Scientist: The target is single-stranded DNA-binding protein from Eubacterium, with this sequence: MLTNGVITHFEKLVGYRSKTYKAYFEKQDNSKNSKDGEKASHALFVAVPTLKELPFQNGDLIVIGKCSLKIDNTSEKAKSDSYRQLRNNCKVYTVSSVEPCLFGSKRMWHYELGCD

The starting design is a 74-residue minibinder: QPRALTKEEVREAYRQIKEAKRAGKLSKKTLRKIAKLYGEKAEYSPRYMAHVMRQLANSDSFSEEEFVKTFAAD

How does it sit on the target?

Colleague: Every structure and binding outcome here is computed rather than measured. The binder's helix 3 lies on a largely hydrophobic patch. Its Y48 rests against target Y24, F45, A47, M108 and H110, while its H51, V52 and Q55 gather around target M1 and L2. From helix 4, binder T70 and F71 touch target M108, and binder E66 forms a salt bridge with target R107.

Scientist: Does the first trial, Y44→N + V52→K, make the binder less effective?

Colleague: No, it is predicted to be about equally effective. Binder Y44, in a loop, lies against target F103 and M108, whereas asparagine only grazes target C101, F103 and E112. In helix 3, lysine keeps valine's contact with target M108 but loses L2. Binder S45 gains a hydrogen bond to target E112, and binder H51 loses one to the target's M1 backbone. These shifts may offset each other. The starting design remains the incumbent, the best so far, on which each trial builds.

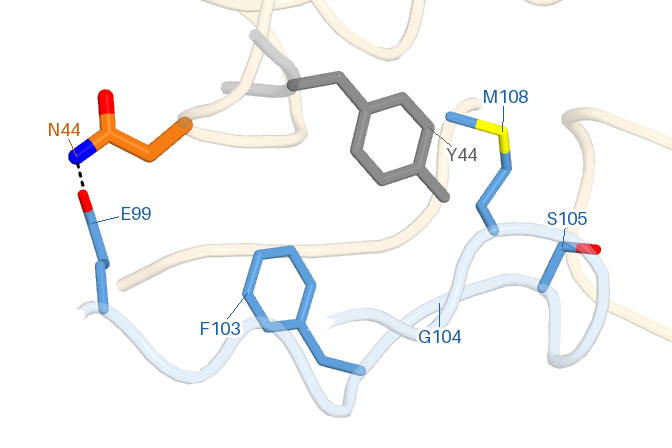
Y44→N near target E99, F103, G104, S105 and M108, with the old side chain gray, the new one orange and target residues blue. These views use one predicted model apiece and draw its polar contacts as dashes; the text follows the consensus of the predictions, so the two can differ.

Scientist: Rate Y44→S + T70→V as positive, negative or null for affinity.

Colleague: Null, most likely, by the prediction. Serine keeps the loop's contact with target F103 but gives up M108. Valine lacks threonine's hydroxyl and loses the hydrogen bond and packing with target R107, though it retains target M108 and a backbone hydrogen bond to target S105. Neither replacement is kept.

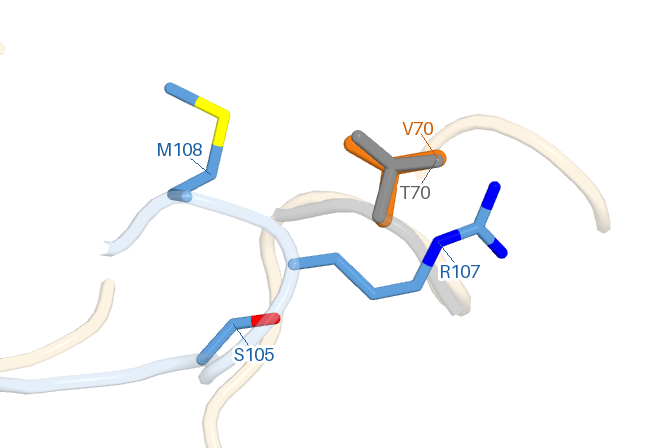
T70→V beside target S105, R107 and M108.

Scientist: Tighter or looser binding after D74→E?

Colleague: Neither, really, as modelled. The binder's last residue has no stable contact as aspartate, and the longer glutamate only brushes target K106. Binder K69 also comes near the like-charged target R107. The incumbent stays.

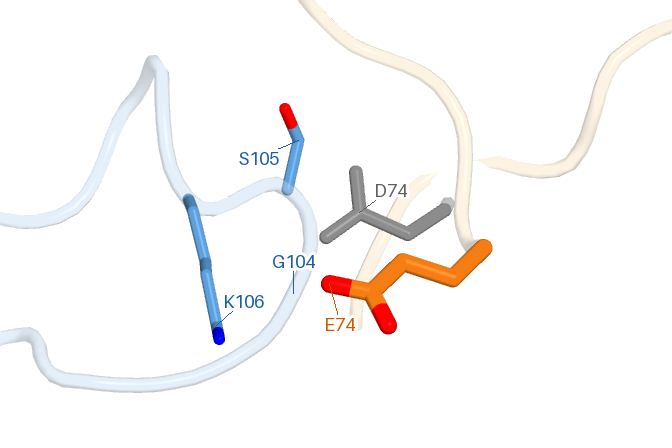
D74→E with target G104, S105 and K106.

Scientist: What is the expected binding outcome of Y44→I?

Colleague: Improved binding is expected. This loop position keeps target M108 and trades target F103 for H110. A compact, branched hydrocarbon may fit there better than tyrosine's long ring, while offering packing that the small, polar asparagine and serine lack. This design becomes the incumbent.

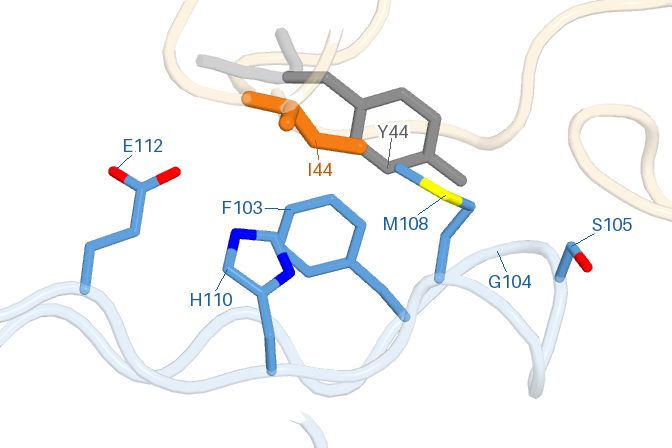
Y44→I among target F103, G104, S105, M108, H110 and E112.

Scientist: Does F71→Q render the binder less effective?

Colleague: Yes, far less effective in the prediction. Both side chains reach from helix 4 to target M108, so the contacts alone don't explain the drop. Plausibly a polar amide is a poor substitute for an aromatic ring against methionine, or the ring also supports the binder's fold. Phenylalanine stays.

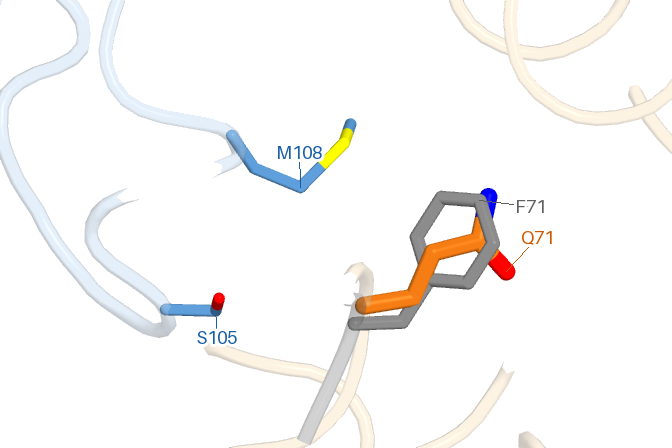
F71→Q next to target S105 and M108.

Scientist: How would you rate V52→Y + T70→I for affinity?

Colleague: Strongly negative, the prediction says. In the incumbent, binder V52 nestles against target L2 and M108, and binder T70 hydrogen-bonds to target S105 through its backbone. The variant cannot be placed reliably on the target, so there are no new contacts to read. Tyrosine may be too bulky for valine's space, but neither replacement can be blamed separately. Both are dropped.

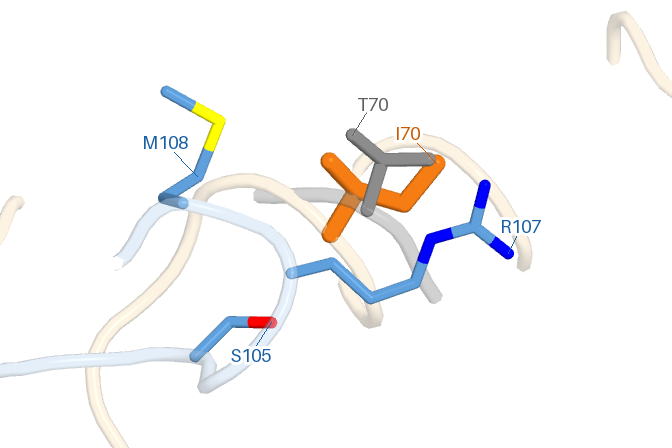
T70→I with target S105, R107 and M108.

Scientist: Tighter or looser after R32→K + K69→L?

Colleague: Neither, as computed. In helix 2, the shorter lysine loses arginine's salt bridge to target E26. In helix 4, leucine still leans on target R107, without lysine's positive charge, and its backbone hydrogen-bonds to target S105. Loss and gain may cancel, and the incumbent stands.

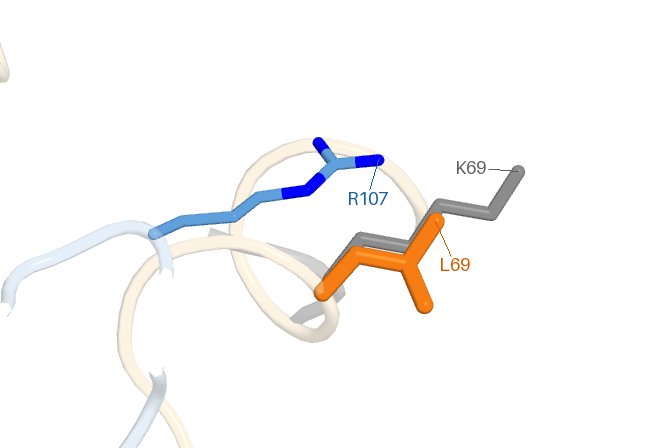
K69→L beside target R107.

Scientist: What outcome should we expect from R47→P + N58→K?

Colleague: Probably improved binding, going by the prediction. Early in helix 3, the incumbent's R47 makes a salt bridge with target E26, hydrogen-bonds to target Q28 and touches target F45. Proline keeps only F45, while binder S45 gains a hydrogen bond to target E112. Binder position 58, later in that helix, has no lasting contact either way. Proline often suits a helix's first turn and might steady this one, though the two effects aren't separated. Both replacements enter the incumbent.

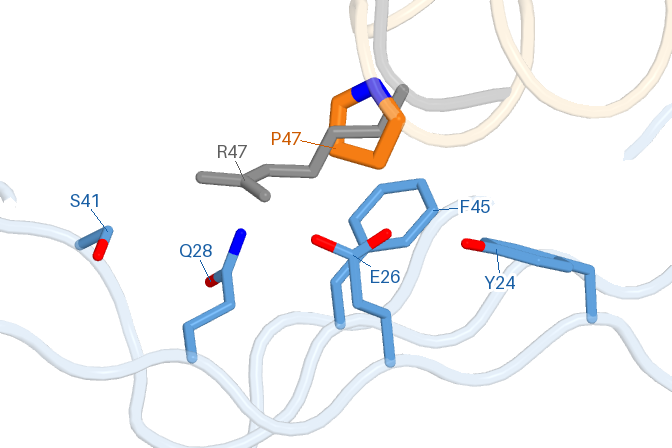
R47→P with target Y24, E26, Q28, S41 and F45.

Scientist: Does E8→A leave the binder less effective?

Colleague: No, about equally effective, as modelled. Neither residue at this helix 1 position engages the target. Binder Q55 picks up packing against target M1 without evident benefit, and the replacement is not kept.

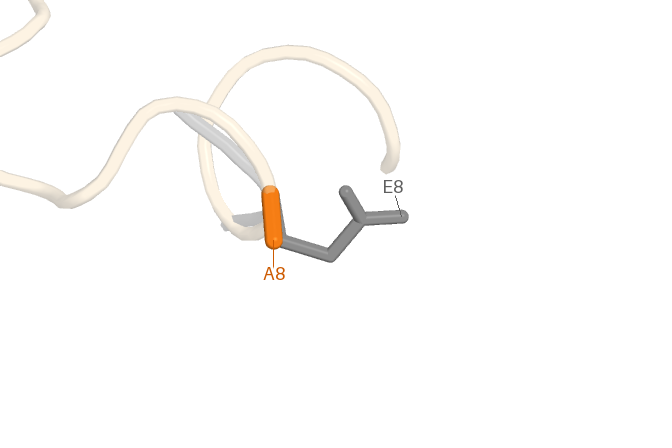
E8→A, with no target residue close enough to draw.

Scientist: Is R3→K + E43→G positive, negative or null for affinity?

Colleague: Positive by a large predicted margin. Both positions lie in binder loops. Arginine only skims target F103, whereas lysine settles against it, perhaps using its hydrocarbon stem. Glycine, like the glutamate before it, makes only glancing contact with target C101, F103 and E112. It may ease the loop's turn or remove repulsion from target E112. Binder K69 loses a backbone hydrogen bond to target S105, yet the pair comes out well ahead. They share the credit and join the incumbent.

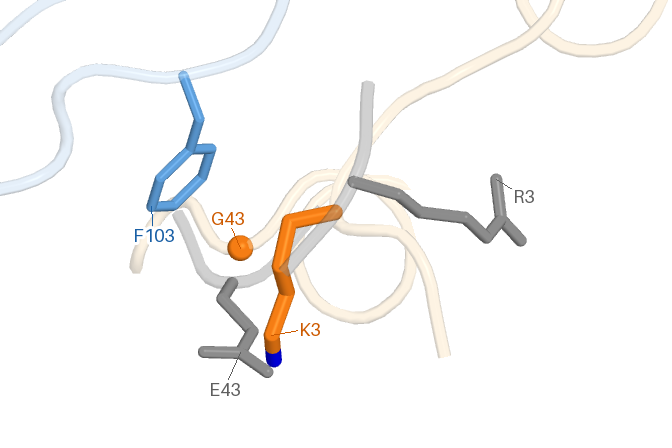
R3→K and E43→G with target F103.

Scientist: Is binding tighter or looser with L37→K + T70→Q?

Colleague: Much the same, by the prediction. Binder position 37, in helix 2, makes no stable contact before or after. Glutamine keeps threonine's contacts with target S105 and M108, and also lies against target R107 and hydrogen-bonds to its backbone. The added contacts bring no clear gain in this pairing, so neither replacement carries forward.

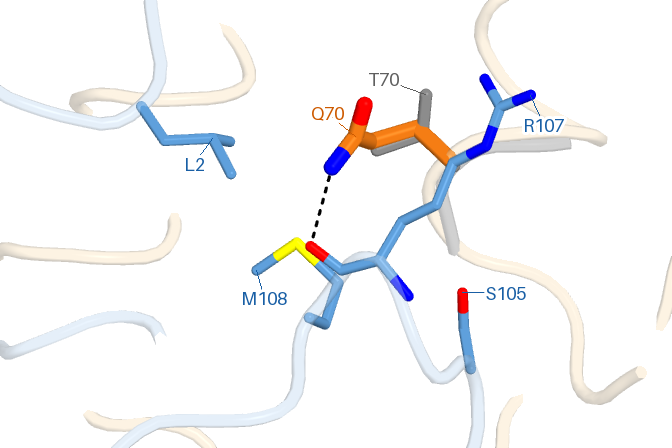
T70→Q among target L2, S105, R107 and M108.

Scientist: What is the expected outcome of S45→A?

Colleague: Binding is expected to be about unchanged. This binder loop residue loses its hydroxyl's hydrogen bond to target E112. Alanine keeps the backbone bond to that glutamate and sits against both it and target F45, which suggests the hydroxyl is dispensable. The incumbent keeps serine.

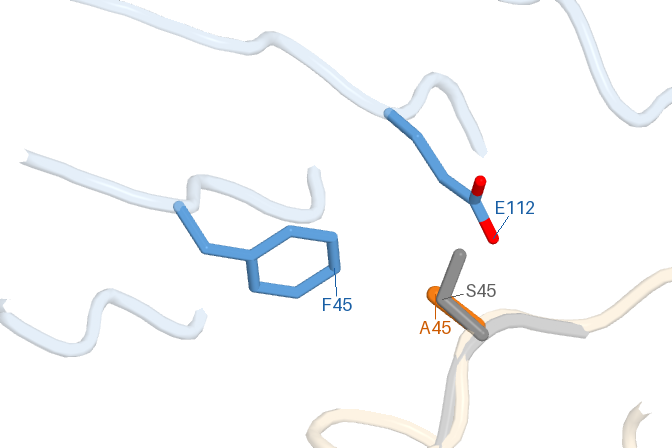
S45→A beside target F45 and E112.

Scientist: Does G43→N make the binder less effective?

Colleague: Yes, predicted binding is weaker. Asparagine makes firmer contact with target F103, and binder T70 gains a hydrogen bond to target R107, but the light touches on target C101 and E112 disappear. Since the glutamate version also belongs to a poorer design, the loop may prefer a shape that glycine adopts most easily. Glycine stays.

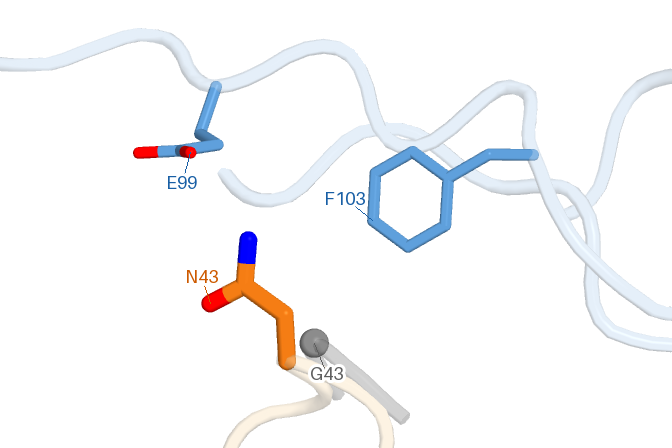
G43→N near target E99 and F103.

Scientist: Rate A73→K for affinity.

Colleague: Null, most likely, as computed. Alanine in the binder's tail touches target G104, and lysine finds no steady partner. That contact seems to matter little, and the incumbent is unchanged.

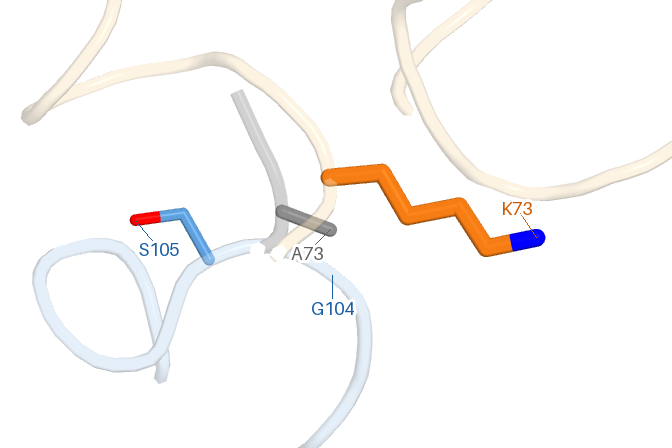
A73→K with target G104 and S105.

Scientist: Tighter or looser after A4→G?

Colleague: Neither, in the prediction. This binder loop residue touches target G104 in the starting design, but has no stable contact in the incumbent, and glycine makes none either. Removing the methyl apparently costs little, and alanine stays.

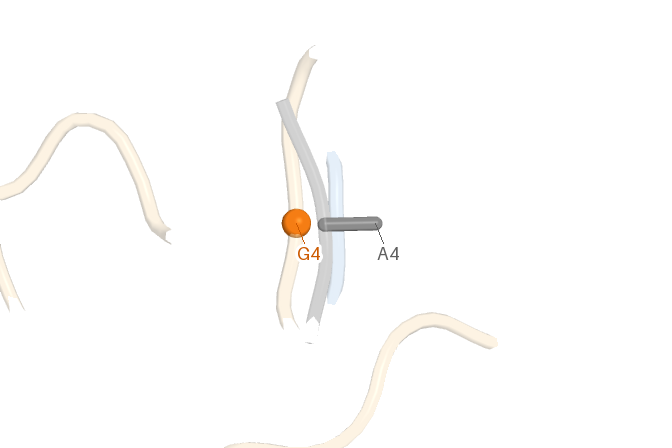
A4→G, with no target residue near enough to show.

Scientist: What do you expect from A57→G + T70→Q?

Colleague: Diminished binding is predicted. Glutamine again adds packing and a hydrogen bond at target R107 while keeping target S105 and M108. Binder position 57 has no steady contact with either residue, so the contacts don't explain the decline. Flexible glycine may destabilize helix 3, which would fit the neutral result when T70→Q is paired with L37→K, but neither replacement is tried alone. Both are dropped.

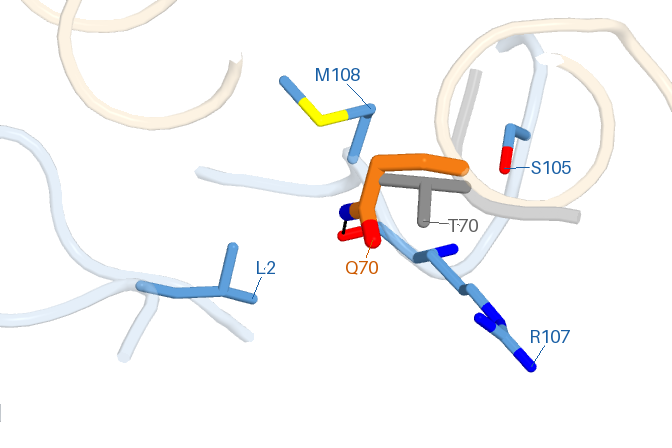
T70→Q beside target L2, S105, R107 and M108.

Scientist: Which design is best overall?

Colleague: The one carrying R3→K + E43→G + Y44→I + R47→P + N58→K. It has a confidently modelled interface and is predicted to bind far better than the start: QPKALTKEEVREAYRQIKEAKRAGKLSKKTLRKIAKLYGEKAGISPPYMAHVMRQLAKSDSFSEEEFVKTFAAD

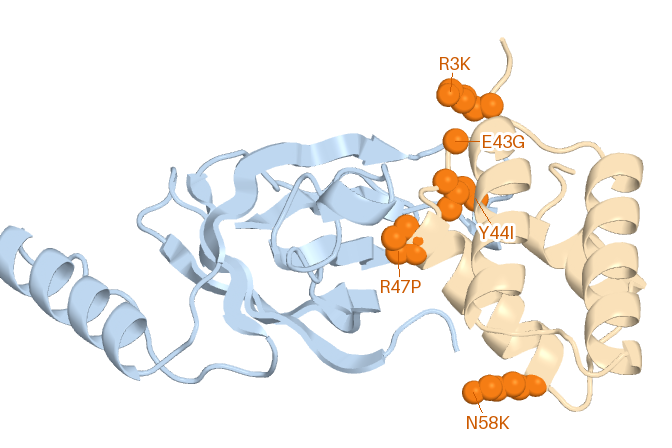
The whole final complex, with the target pale blue, the binder pale orange and side chains that differ from the start as orange spheres.

Scientist: What does this target want from a binder?

Colleague: The predictions favor hydrophobic cover around target M108, supplied by a branched isoleucine at binder position 44, valine at 52 and aromatic rings at 48 and 71. Binder H51, Q55 and L56 meet the target's first residues, and binder E66 pairs with target R107. Those four and binder Y48 are never varied, so their roles rest on contacts alone.

Leading into helix 3, the favored binder has glycine at 43, a small residue at 45 whose backbone bonds to target E112, and proline at 47 against target F45. Its lysine at 3 covers target F103. The support for that proline and lysine comes only from paired replacements.

The predictions argue against polar glutamine at binder position 71, asparagine at 43, and the pairs V52→Y + T70→I and A57→G + T70→Q. The replacements tried in the binder's tail change little. Overall, they favor snug nonpolar packing, and apparently a well-shaped loop, over simply adding hydrogen bonds.